# A minibinder against a bacterial ArsR-type helix-turn-helix protein

The binder covers a largely helical surface of a bacterial HTH arsR-type domain-containing protein. Segments near the two ends of the target chain form this surface, where small and bulky nonpolar residues lie alongside lysines.

Target sequence: MAVHKKEAFSQAEQDLAAFAKALAHPARIAILKVLAEKCECICGEIVEILPLAQSTVSQHLKELKEAGLISGSIDGPRSCYCINYEAFKKMGSSFQGLMDAMKDPGTKCC

Starting design, a 71-residue minibinder: SPALAALAPFLKPMRAFLYLVSVDVLREERRERGEEGEEVEREVRRLAEKTAKDVADMFGRIFLREILENQ

Here is the predicted structure of the unmutated complex.
């Protein structure tokens, strides 16, 4: 079941859905805003700015990194995280493709 | 800015899309905690609107930077 259902969707559809889901949390958006302002941050700097426990920030950073929205540049407790601007540009293009497919279908369904 | 205004036809639908996704995600997260009701729904929509706006603004900044650097 799972393999057939997964392969029935294009990579672009899967990527756009994963991207949207990764962004759909206010804590992750707050983290991204901190990274956008400071260019790069270690986890401890984010914890000092945001009203979130360190374990919560670490989990959200992991989720953002797994979705490809941020990257880490230094190993260990001083790992710096920064926004993956290419991932955002790629997902913006994928979103534009979705918008193009939906524009003016010619038939009113609702 | 005129360049930012030119991005509006792209950013407005993106903001609407992200709002809908955020409502679904945030509502489900609240239900997993056993939280329901009109006040919870109102807060979910408030946060979803803020989330969608923030993401759209972030995209606007990224694309505006690309336009200006490629002149």
């Amino acid at each position: 079941m799972a393999v057939h259902k997964k392969e029935a969707f294009s990579q672009a559809e899967q990527d756009l859905a994963a991207f949207a889901k990764a962004l759909a949390h206010p804590a992750r958006i707050a983290i991204l805003k901190v990274l956008a302002e400071k260019c790069e941050c270690i986890c401890g700097e984010i914890v000092e700015i945001l009203p979130l426990a360190q374990s919560t920030v670490s989990q959200h950073l992991k989720e953002l990194k797994e979705a490809g929205l941020i990257s880490g540049s230094i190993d260990g407790p001083r790992s710096c995280y920064c926004i993956n601007y290419e991932a955002f540009k790629k997902m913006g293009s994928s979103f534009q493709g979705l918008m193009d497919a939906m524009k003016d279908p010619g038939t009113k369904c609702c | 800015s005129p360049a930012l205004a030119a991005l509006a036809p792209f950013l407005k639908p993106m903001r609407a899309f992200l709002y809908l996704v955020s409502v679904d995600v945030l509502r489900e997260e609240r239900r997993e905690r056993g939280e329901e009701g009109e006040e919870v729904e109102r807060e979910v929509r408030r946060l979803a609107e803020k989330t969608a706006k923030d993401v759209a603004d972030m995209f606007g900044r990224i694309f505006l930077r690309e336009i200006l650097e490629n002149q």

All structures here are predictions, and effects on binding are computed from their interfaces rather than measured. Each mutant is made from the working design, the best sequence up to that point.

## The contact faces of the binder's first and second helices

The first mutant combines M to W at position 14 with I to Y at position 62. Binder M14 lies against target F95, and I62 against target Y85, F88 and K89. By prediction, the pair probably leaves the binder holding the target less tightly, and it is dropped. The mutant cannot be placed reliably on the target, although crowding by the larger rings is a plausible cause.

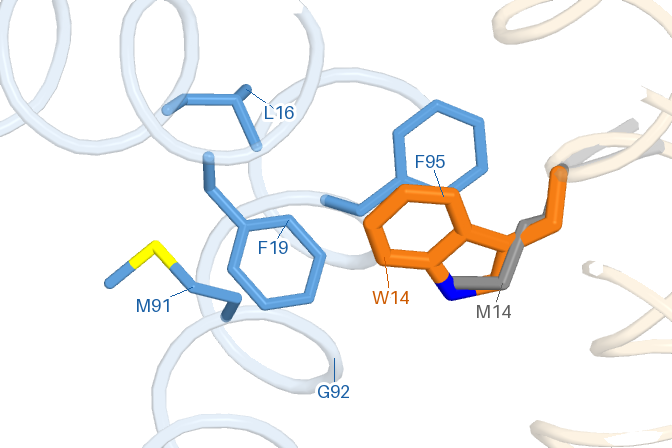
M to W at position 14, with the old side chain in gray, the new one in orange and target residues including F19, M91 and F95 in blue. Dashes in these pictures mark polar contacts in a single prediction; the text counts only contacts that most of the models share.

F to H at position 10 and F to G at position 59 alter a ring on each helix. Binder F10 meets target G92, F95 and Q96, while F59 meets target F19, F88 and G92. Carrying both mutations, the modelled complex appears less stable than the working design. Its geometry is uncertain, but a polar ring and a deleted side chain would both bury less nonpolar surface.

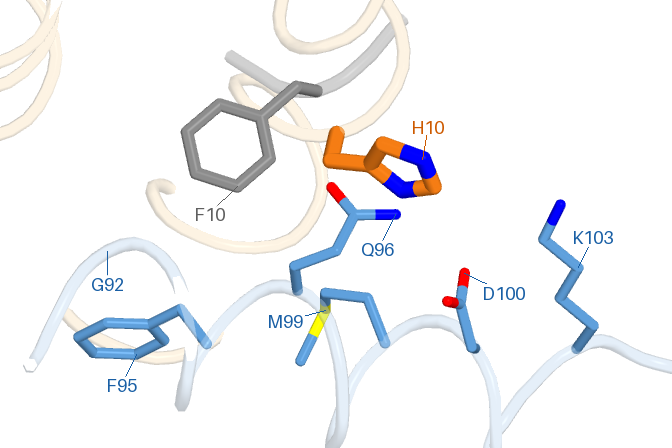
F to H at position 10, near target G92, F95, Q96 and M99.

F to A at position 17 comes with D to T at position 54. Binder F17 covers target A20 and F95, and D54 rests on target I29 while forming a salt bridge with target K33. Introduced into the working design, these mutations produce a predicted loss in binding. No dependable arrangement emerges, and the missing ring, the missing charge or both could be responsible.

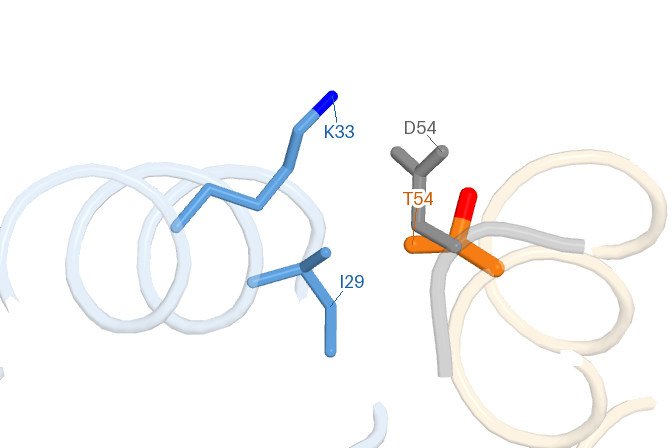
D to T at position 54, beside target I29 and K33.

P to Y at position 13 and L to W at position 26 both fall in the first helix, where P13 touches target F95 and M99, and L26 touches target P26. For this pair, computed binding is lower. The new contacts are unresolved, so a poor fit of either large ring remains conjecture.

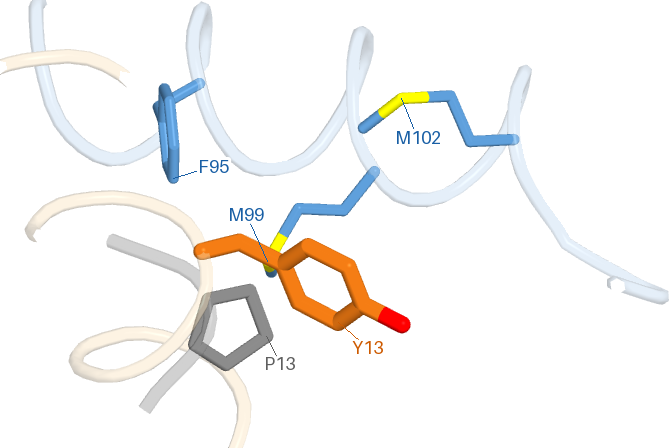
P to Y at position 13, with target F95, M99 and M102.

The binder next receives V to L at position 21 and E to W at position 66. Its V21 sits on target A20, and its E66 forms a salt bridge with target K89. The predicted outcome for binding is a decline. Tryptophan cannot keep that ion pair, but without a trustworthy model of the complex, neither mutation can be singled out.

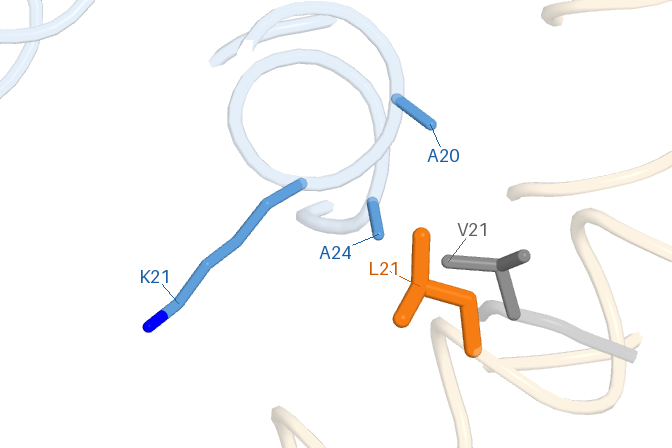
V to L at position 21, near target A20, K21 and A24.

M to Q at position 58 accompanies I to E at position 62. Binder M58 contacts target L32, and I62 meets target Y85, F88 and K89. The essential point is that the pair is expected to weaken the interaction. The binder's position becomes uncertain, perhaps because polar groups shed water at a cost that their mostly nonpolar neighbours cannot repay.

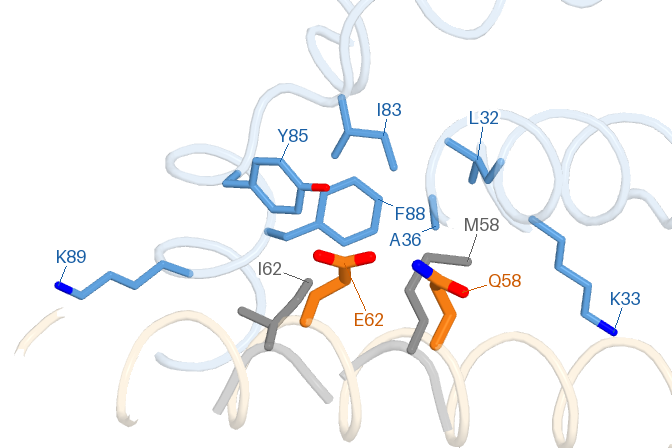
M to Q at position 58 and I to E at position 62, among target L32, Y85, F88 and K89.

F to G at position 17 and V to G at position 25 replace the ring over target A20 and F95 and the valine against target A24. The binder probably grips less tightly, according to the model, so the starting sequence remains the working design. No clear binding mode is found. Glycine removes side-chain contacts and tends to loosen helices, and either effect may contribute.

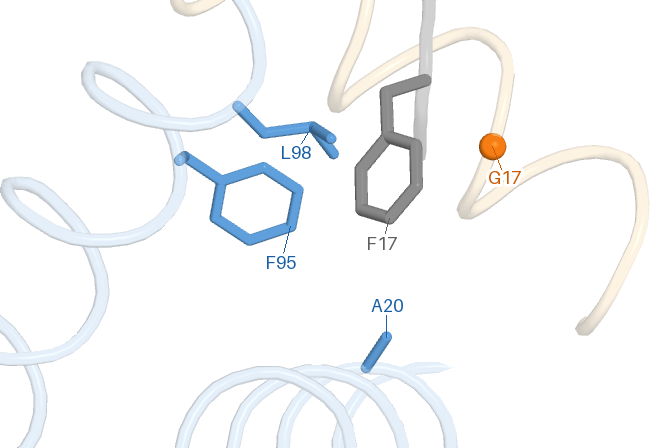
F to G at position 17, with target A20, F95 and L98.

## The surface around target F88 and F95

F to M at position 59 is paired with F to R at position 63. Binder F59 touches target F19, F88 and G92, and F63 touches target K89 and G92. With these mutations, the predicted complex appears more stable than the working design, and both are carried forward. Binder M59 lies against target F88, whereas R63 makes no consistent contact. Flexible methionine may fit better than a ring while keeping the nonpolar bulk that glycine lacks, or arginine may suit an exposed site; the pair does not separate these possibilities.

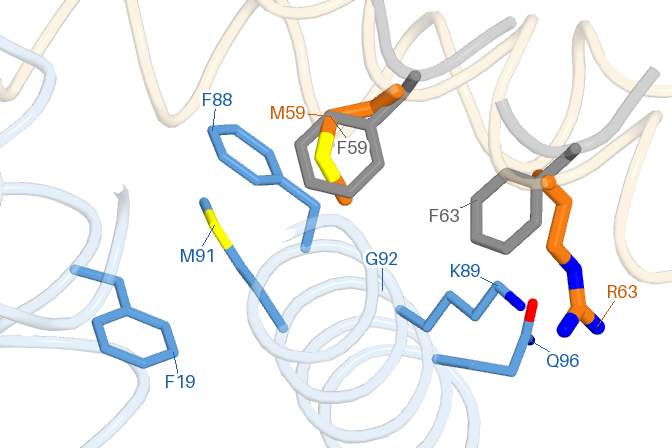
F to M at position 59 and F to R at position 63, near target F19, F88, K89 and G92.

P to Q at position 13 replaces the proline against target F95 and M99. Introduced alone, it produces essentially no net change in predicted binding and is not kept. Glutamine reaches the same residues, suggesting that this contact does not require the proline ring.

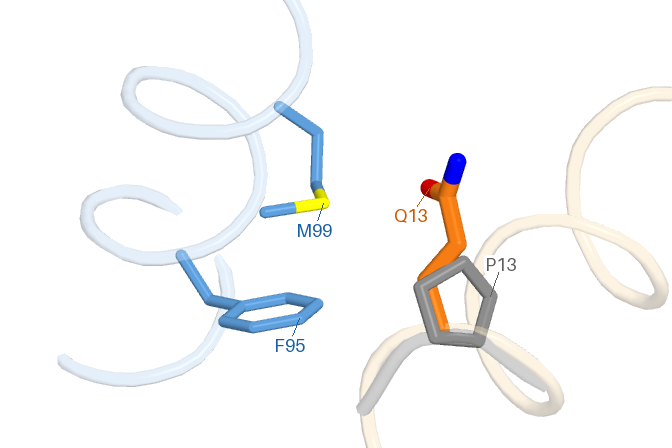
P to Q at position 13, beside target F95 and M99.

## The stretch from target A20 to K33

L to M at position 18 alters a binder residue that only grazes target A20. For this mutant, predicted binding is much higher, and it becomes the working design. Binder M18 settles against target A20, L23 and A24. Its longer, unbranched side chain apparently reaches a nonpolar patch that leucine leaves mostly uncovered.

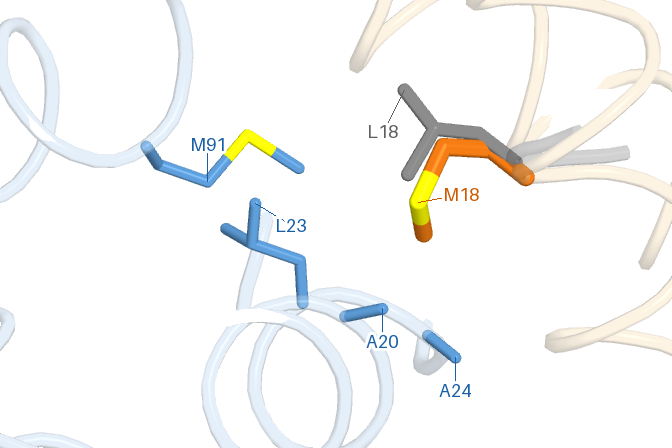
L to M at position 18, with target A20, L23, A24 and M91.

The binder then takes E to L at position 29 and T to L at position 51. Its E29 hydrogen bonds to target H25, and its T51 now rests against target A24 and H25. The computed outcome is a steep decline in binding. The complex no longer has a well-defined arrangement. Leucine cannot supply the hydrogen bond and may be too bulky at position 51, though the share of each mutation is unknown.

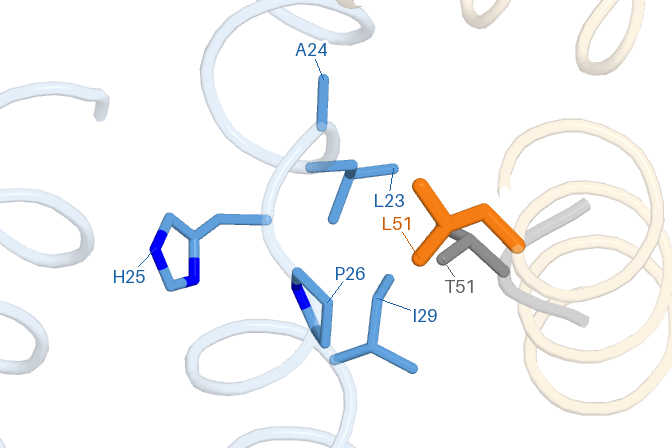
T to L at position 51, near target A24, H25, P26 and I29.

E to H at position 29 again replaces the partner of target H25, this time with R to W at position 65, where the arginine has no regular target contact. Their main effect is a predicted weakening of the interaction, and neither is kept. Neither new side chain engages the target consistently. The lost hydrogen bond is a likely cause, although an indirect effect of tryptophan cannot be excluded.

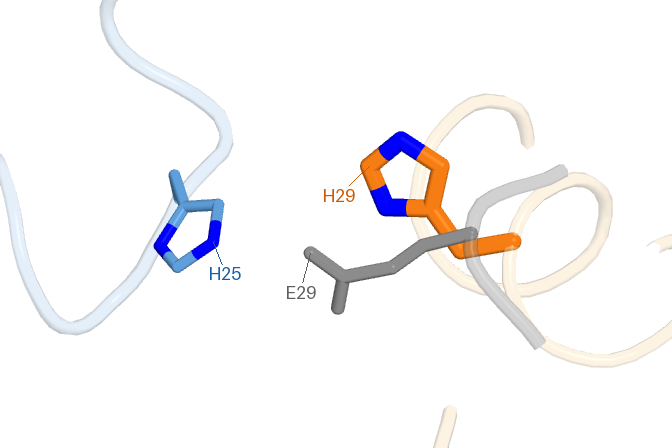
E to H at position 29, with target H25.

M to R at position 58 changes a side chain that now touches target L32 and F88. The mutation probably leaves the binder attached far less tightly, by prediction, and is discarded. Binder R58 merely brushes target K33. The loss plausibly reflects giving up nonpolar packing while bringing a positive charge near a lysine.

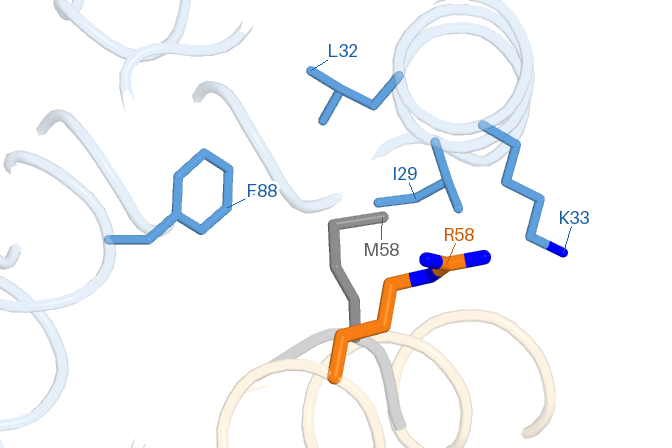
M to R at position 58, among target I29, L32, K33 and F88.

F to L at position 10 is combined with M to L at position 58. Binder F10 currently covers target G92 and F95, while M58 spans target L32 and F88. Carrying the leucines, the modelled complex appears far less stable than the working design. Binder L10 touches target Q96 instead, and L58 retains only target L32. Lost contact with the target's phenylalanines may explain the result, which suggests that nonpolar character is insufficient without suitable shape and reach.

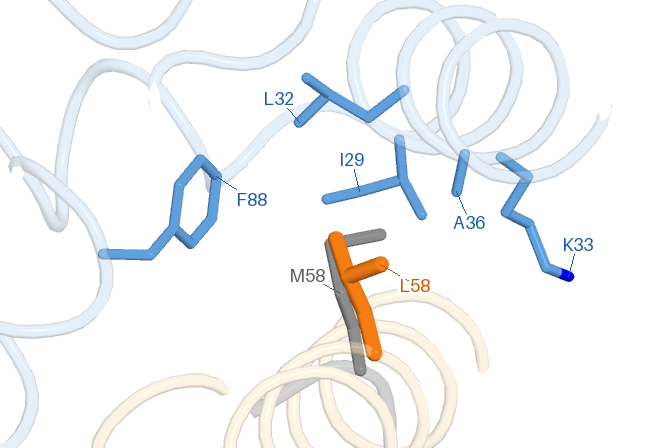
M to L at position 58, near target I29, L32 and F88.

## The first helix over target A17 to P26

P to Q at position 13 returns alongside V to F at position 21. The proline meets target F95 and M99, and the valine meets only target A20. Introduced into the working design, the pair produces a predicted gain in binding, and both mutations are kept. Binder Q13 preserves the old contacts, while F21 spreads over target A17, A20 and K21. Binder S22 also gains a hydrogen bond to the backbone of target A24, and V25 gains contact with target H25. Because glutamine alone is about neutral in an earlier design, phenylalanine probably supplies the gain by covering the shallow surface over the alanines.

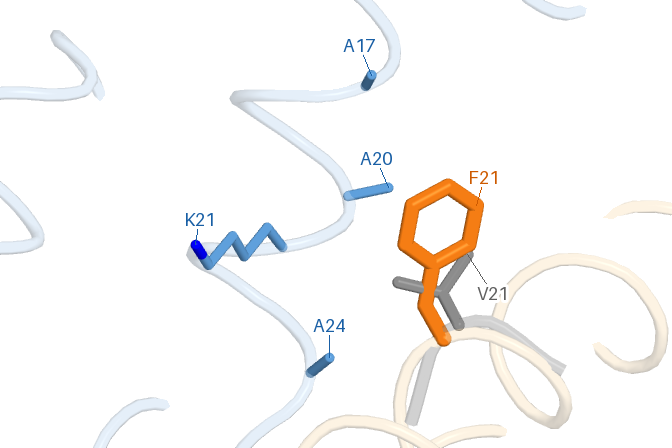
V to F at position 21, with target A17, A20, K21 and A24.

L to F at position 26 replaces the leucine resting on target P26. For this mutation, computed binding is lower, and leucine stays. The ring touches target A24, H25 and P26, but binder S22 loses its hydrogen bond and packing with target A24, and V25 loses target H25. The larger side chain seems to make its contacts at its neighbours' expense.

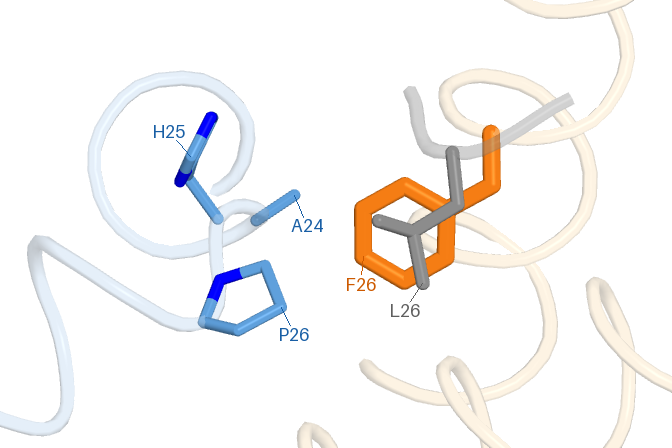
L to F at position 26, beside target A24, H25 and P26.

## The interface as a whole

The best design carries P to Q at position 13, L to M at position 18, V to F at position 21, F to M at position 59 and F to R at position 63. It is predicted to bind far better than the start, with a confidently modelled interface.

Final sequence: SPALAALAPFLKQMRAFMYLFSVDVLREERRERGEEGEEVEREVRRLAEKTAKDVADMMGRIRLREILENQ

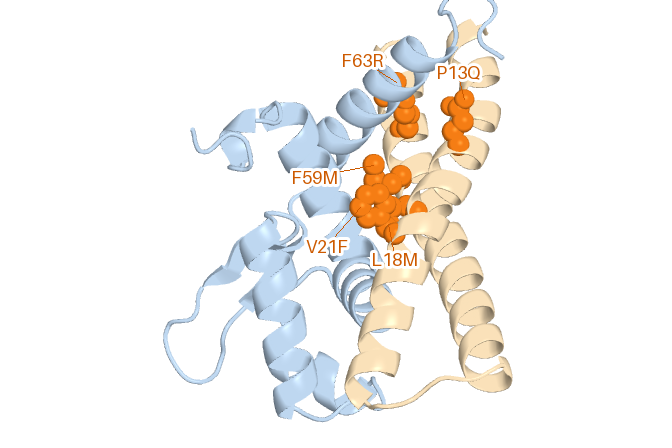
The final complex, with the target in pale blue, the binder in pale orange and side chains that differ from the start as orange spheres.

The predictions favor nonpolar side chains matched in shape to this target. The clearest cases are methionine at binder position 18, reaching target A20, L23 and A24, and methionine at position 58, against target F88. Binder M59 and I62 also surround that ring, while F10, M14 and F17 gather around target F95. Phenylalanine appears to suit position 21, and position 13 accepts proline or glutamine.

Around this core, the favored design has hydrogen bonds from binder S22 to the backbone of target A24 and from E29 to target H25, plus a salt bridge from D54 to target K33. The predictions argue against arginine at position 58 and phenylalanine at position 26. Less certainly, because the evidence comes from paired mutations, they disfavor shrinking binder F10 or F17, replacing E29, and putting glycine or polar groups in the nonpolar core. Added bulk is favored where it covers open surface without displacing neighbouring contacts.